Engineer: The target is the galactitol-specific EIIB component of a Lactobacillaceae PTS system: MAKIIVACGSGVASSELVVKHITDFFEDHHITGVEVEATDFKKLPDILANYDVYVWIARPNEEIQTIVDRYGIASVNGLPIFTGQSPETSYRDIITALKNMQS

The starting design is an 89-residue minibinder: MSEEERLKQERIKALKRAIELLDEMTKNGSREAFEELKELVDSLSGETRMIVKALLDQFIFYYGKTGDFKKVAKDALQNAQDMLKEVKS

Predicted structure:
Amino acid sequence: MAKIIVACGSGVASSELVVKHITDFFEDHHITGVEVEATDFKKLPDILANYDVYVWIARPNEEIQTIVDRYGIASVNGLPIFTGQSPETSYRDIITALKNMQS
Amino acid sequence: MSEEERLKQERIKALKRAIELLDEMTKNGSREAFEELKELVDSLSGETRMIVKALLDQFIFYYGKTGDFKKVAKDALQNAQDMLKEVKS
């Protein structure tokens, strides 16, 4: 079971929107065995190590990047999904990250 | 002009203004620019508001955590520039 996390500031509204888009994409493409969750920046440092993929909508700061590097978390740019203009790049990177875990 | 193209141009305009304000915050520590950024978000609606509000929320959280106004503004500025690139693509 692969786990994906998205984070934003001040509650979770923006990250929940991105989670919805990713979930819809997985349903449309019949992708299973993946959990997608939203959190806020306050909680992120404490829980990020439990995830396989971090889809960011704010570029990771030094603290978050250190955790990403230490635990081998796949870091994916989520801005194409969040802005709604060209999400295919982000979806491709997510799929690549998931396949790399399974090989 | 299609509705989709109109919304895209709205997002570009809003992000360019946010970038100007975040640049002033980065270079000068401008609390006036911070207040204008809050006003910008309040003036927006829909998905455009959500996009720009994400920048404001990022700044507020990390400024409260670290107290480093200019550094946190610089991080948000970089993210705003990345957002603008994605919207234009």

Where do they meet?

Analyst: Mostly along binder helices 3 and 4. Helix 3 covers target L17, F82 and T83 and reaches the loops bearing G9, S10, F41 and K42. Helix 4 lies against target I57 to R59 and the stretch from L79 to S86. All structures and outcomes here are computed predictions, with nothing measured in a lab.

Engineer: With that design as the baseline, what does N79L in helix 4 do?

Analyst: Predicted affinity falls. Binder N79 hydrogen-bonds to the backbone of target I57 and R59 and rests against A58. Leucine touches target A58 and L79, but its side chain cannot form hydrogen bonds, so it probably leaves that backbone without a polar partner.

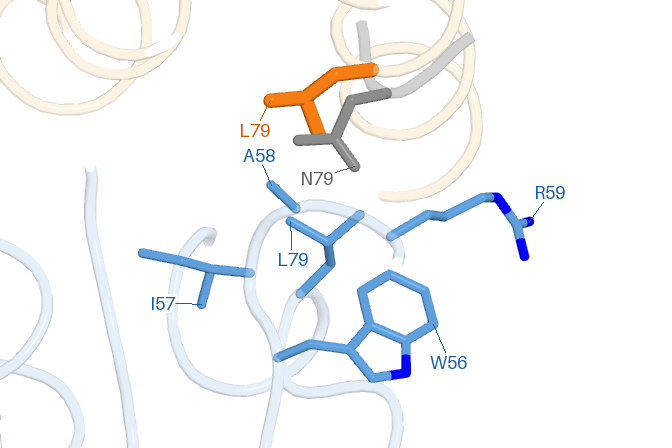
N79L, with the old side chain gray, the new one orange, and target W56, I57, A58, R59 and L79 blue. In every panel, a dashed line is a polar contact in that particular model; some don't hold up in repeat predictions, and the text doesn't count them.

Engineer: And K71L, in the same helix?

Analyst: Predicted affinity falls sharply. Neither side chain holds a steady contact with the target, yet the binder shifts. Its A54 and M83 lose target F82, and its N79 loses the hydrogen bond to target I57. The contacts don't explain why this change moves the binder.

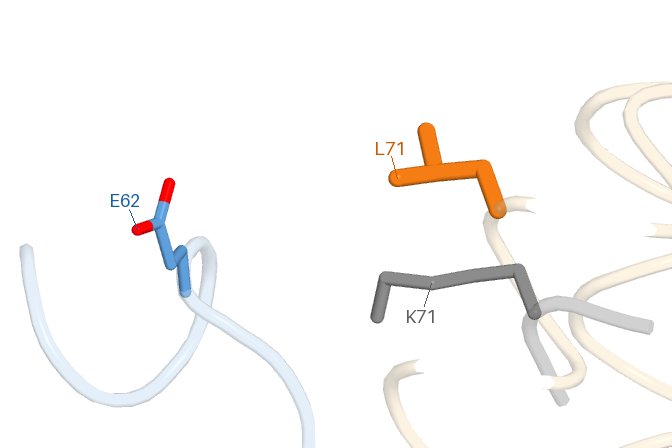
Binder change K71L, shown with target E62.

Engineer: What about D57G in helix 3?

Analyst: It brings a large fall in predicted affinity. Binder D57 sits against target G9 and S10, and with glycine the binder has no reliable placement. Removing the side chain may both empty that spot and make the helix less stable.

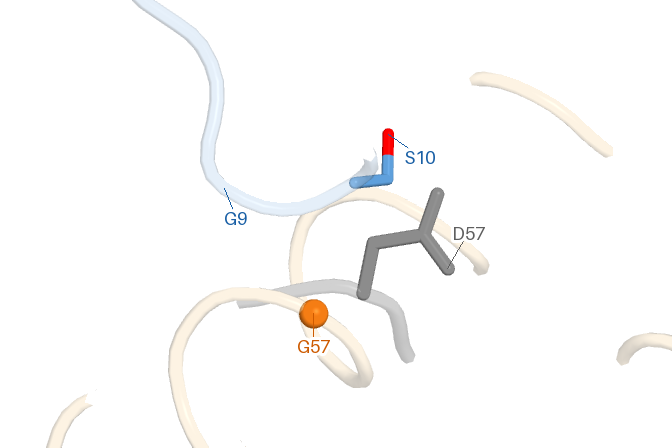
Binder change D57G beside target G9 and S10.

Engineer: How does F61E fare, one turn along?

Analyst: Predicted affinity falls steeply. Binder F61 lies against target F41 and K42, whereas the glutamate variant cannot be docked with confidence. Even with a lysine nearby, this spot seems to need nonpolar surface more than a negative charge.

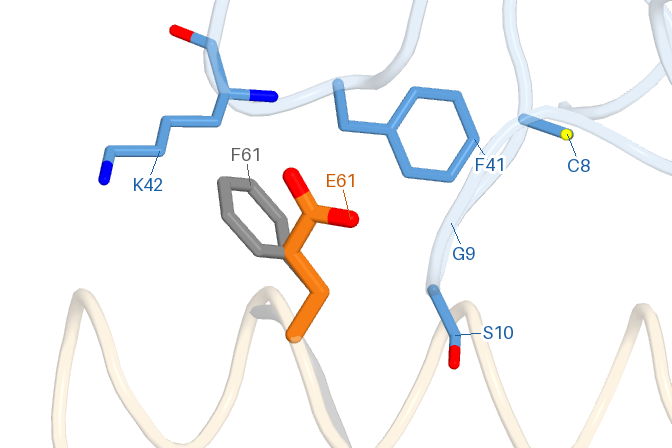
F61E laid onto the baseline's pose, with target G9, S10, F41 and K42.

Engineer: What happens with E86T, near the end of helix 4?

Analyst: Predicted affinity rises, and E86T joins the baseline. Threonine touches target L79 and P80 as glutamate does, and a short, uncharged side chain may suit those nonpolar residues better. The binder's tail also adjusts: V87 leaves target Q85, and S89 trades its hydrogen bond to target S86 for a backbone hydrogen bond with Q85.

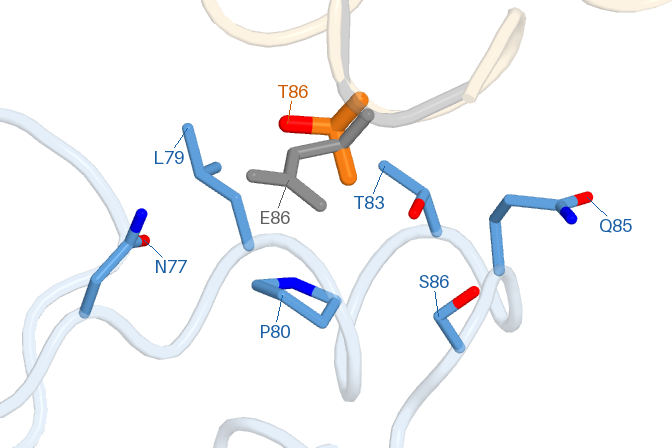
E86T among target L79, P80, Q85 and S86.

Engineer: And V87T, next door?

Analyst: Against the new baseline, predicted affinity falls a long way. Binder V87 rests on target T83, while threonine only grazes T83 and Q85. The two side chains are similar in shape, so the likely cost is putting a hydroxyl where a methyl group packs.

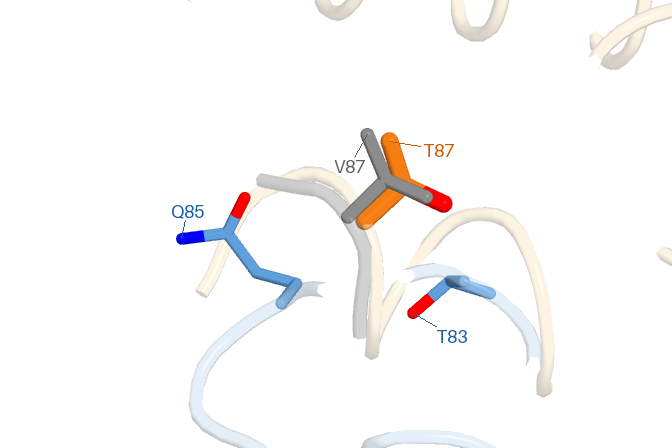
V87T with target T83 and Q85.

Engineer: Back in helix 3, what comes of I51A?

Analyst: A fall in predicted affinity. Binder I51 covers target F82 and T83, but alanine just brushes F82. It is presumably too short to shield that patch from water.

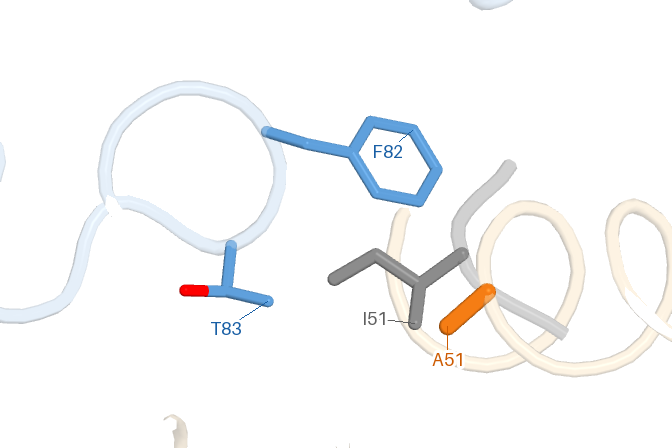
I51A beside target F82 and T83.

Engineer: What does R11Y do, over in helix 1?

Analyst: Predicted affinity falls heavily. Binder R11 donates a hydrogen bond to the backbone of target T83, and with tyrosine the arrangement of the complex becomes uncertain. A stiff ring probably cannot reproduce arginine's flexible reach and bonding geometry.

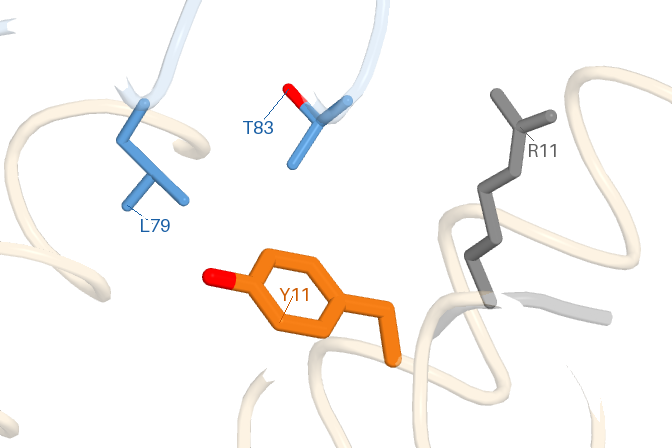
R11Y with target L79 and T83.

Engineer: This round returns to binder position 57 with D57R. How does it go?

Analyst: Predicted affinity falls far below the baseline. Where aspartate simply rests on target G9 and S10, arginine hydrogen-bonds to the G9 backbone, touches S10 and F41, and forms a salt bridge with D40. Helix 1 also gains contacts with target T83 and Q85.

However, the new positive charge sits near target K42, and the binder shifts. Binder I51 loses target T83, binder A54 loses target F82, and binder N79 loses its bond to target I57. The repulsion and displacement plausibly outweigh the added contacts.

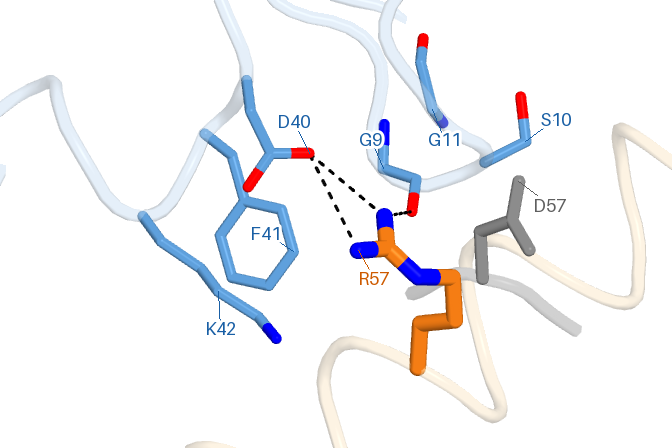
D57R amid target G9, S10, D40, F41 and K42.

Engineer: What about F61L?

Analyst: Predicted affinity holds about level, and the baseline keeps phenylalanine. Leucine preserves the contacts with target F41 and K42 and adds G9. That suggests an aromatic ring is optional if another hydrophobic side chain reaches the same surface.

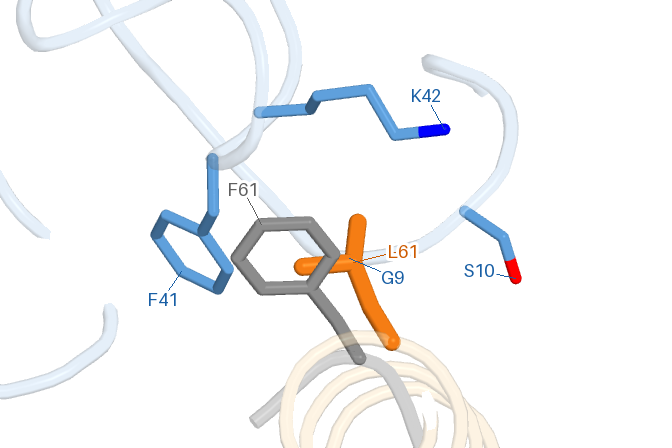
F61L with target G9, S10, F41 and K42.

Engineer: And M83S, in helix 4?

Analyst: There is a steep fall in predicted affinity. Binder M83 nestles against target L79 and F82, while serine only skims target I57 and L79. A small polar group likely leaves this hydrophobic space unfilled.

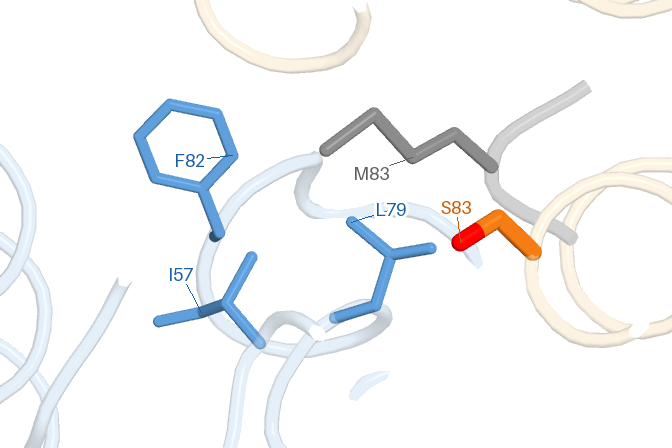
M83S beside target I57, L79 and F82.

Engineer: How does Q58Y in helix 3 compare?

Analyst: Predicted affinity rises, so the baseline becomes Q58Y/E86T. Glutamine touches target F41, and tyrosine reaches both F41 and target A58. The broad ring may fill the space between those loops well enough to offset a loss elsewhere, the hydrogen bond from binder N79 to target I57.

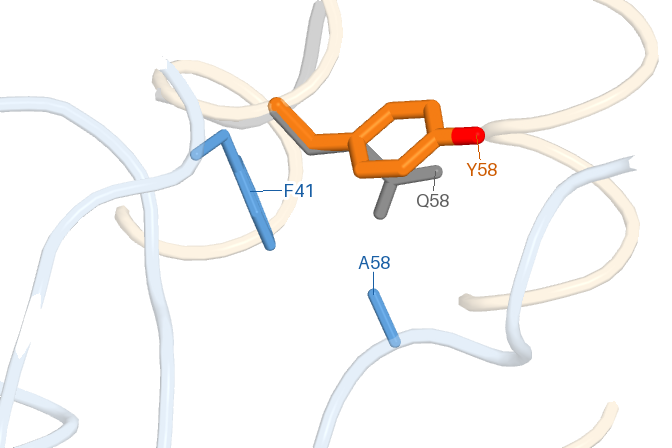
Binder change Q58Y with target F41 and A58.

Engineer: On that baseline, what does N79E do?

Analyst: Predicted affinity falls sharply. In the baseline, binder N79 still touches target A58 and bonds to the R59 backbone, but glutamate yields no dependable binding position. Like leucine, it lacks a side-chain hydrogen-bond donor, and burying its charge may add a further penalty.

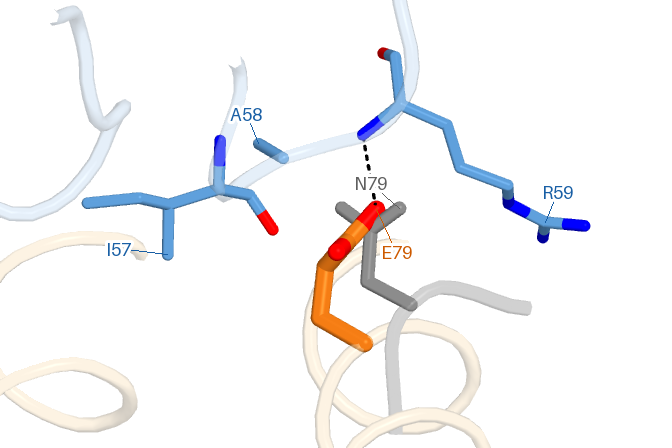
N79E alongside target I57, A58 and R59.

Engineer: What is the result for F61I?

Analyst: This time predicted affinity falls. Isoleucine touches target G9 but gives up the contacts phenylalanine makes with F41 and K42. It is about as hydrophobic as leucine, so shape is the likely difference, as it branches closer to the backbone.

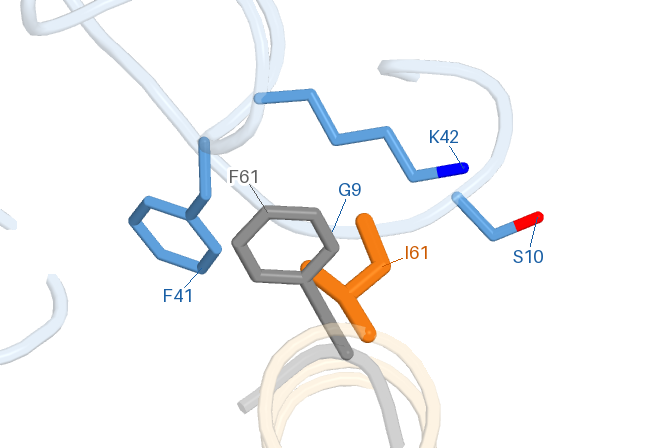
F61I with target G9, S10, F41 and K42.

Engineer: And D82W, in helix 4?

Analyst: Predicted affinity falls by a wide margin. Binder D82 forms a salt bridge with target R59, which tryptophan replaces with packing against target W56 and R59. Binder K8, R11 and E47 pick up contacts, but R11 loses its hydrogen bond, M50 leaves target L17, and I51 leaves target T83. The added packing apparently cannot repay the lost charge pair and these disruptions.

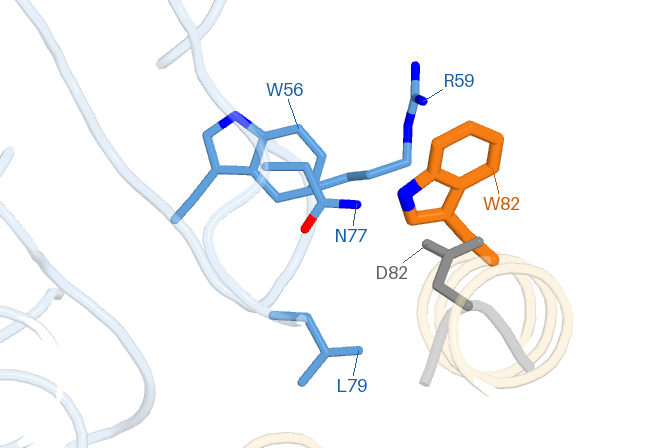
D82W with target W56, R59, N77 and L79.

Engineer: What does I51M do in helix 3?

Analyst: Predicted affinity is essentially unchanged, and isoleucine stays. Methionine covers target F82 and T83 just as isoleucine does. Taken with the alanine result, this suggests that nonpolar bulk matters more here than exact shape.

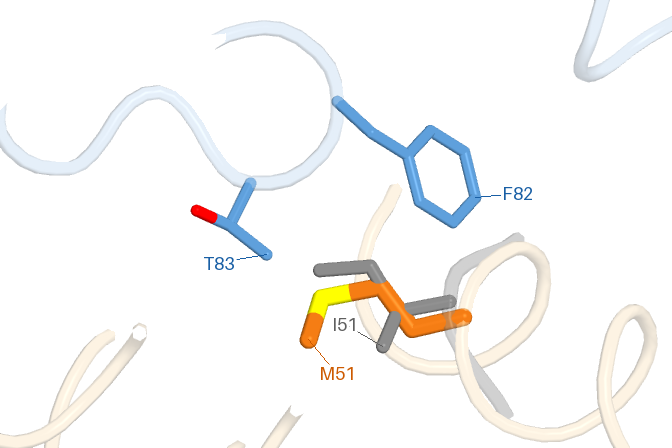
I51M beside target F82 and T83.

Engineer: Which design comes out best overall?

Analyst: Q58Y/E86T, with a confidently modelled interface and predicted affinity far above the start: MSEEERLKQERIKALKRAIELLDEMTKNGSREAFEELKELVDSLSGETRMIVKALLDYFIFYYGKTGDFKKVAKDALQNAQDMLKTVKS

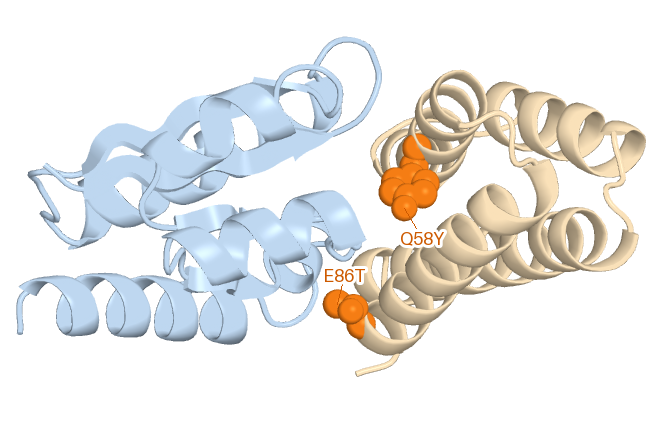
The final complex, with the target pale blue, the binder pale orange, and binder Y58 and T86 as orange spheres.

Engineer: So what does this target want from a binder?

Analyst: The predictions favor nonpolar cover on two patches. Around target L79, P80, F82 and T83, that means isoleucine or methionine at binder position 51, methionine at 83 and valine at 87, with threonine preferred to glutamate at 86. Around target F41, it means tyrosine at binder position 58 and phenylalanine or leucine at 61.

They also favor keeping the binder's polar anchors: R11 and N79 for hydrogen bonds to the target backbone, D82 opposite target R59, and D57 against target G9 and S10. On the binder, they argue against shrinking 51 or 83, adding polarity at 61 or 87, isoleucine at 61, glycine or arginine at 57, and trading a polar anchor for hydrophobic bulk. They favor keeping binder K71 as well, even though it makes no lasting contact with the target.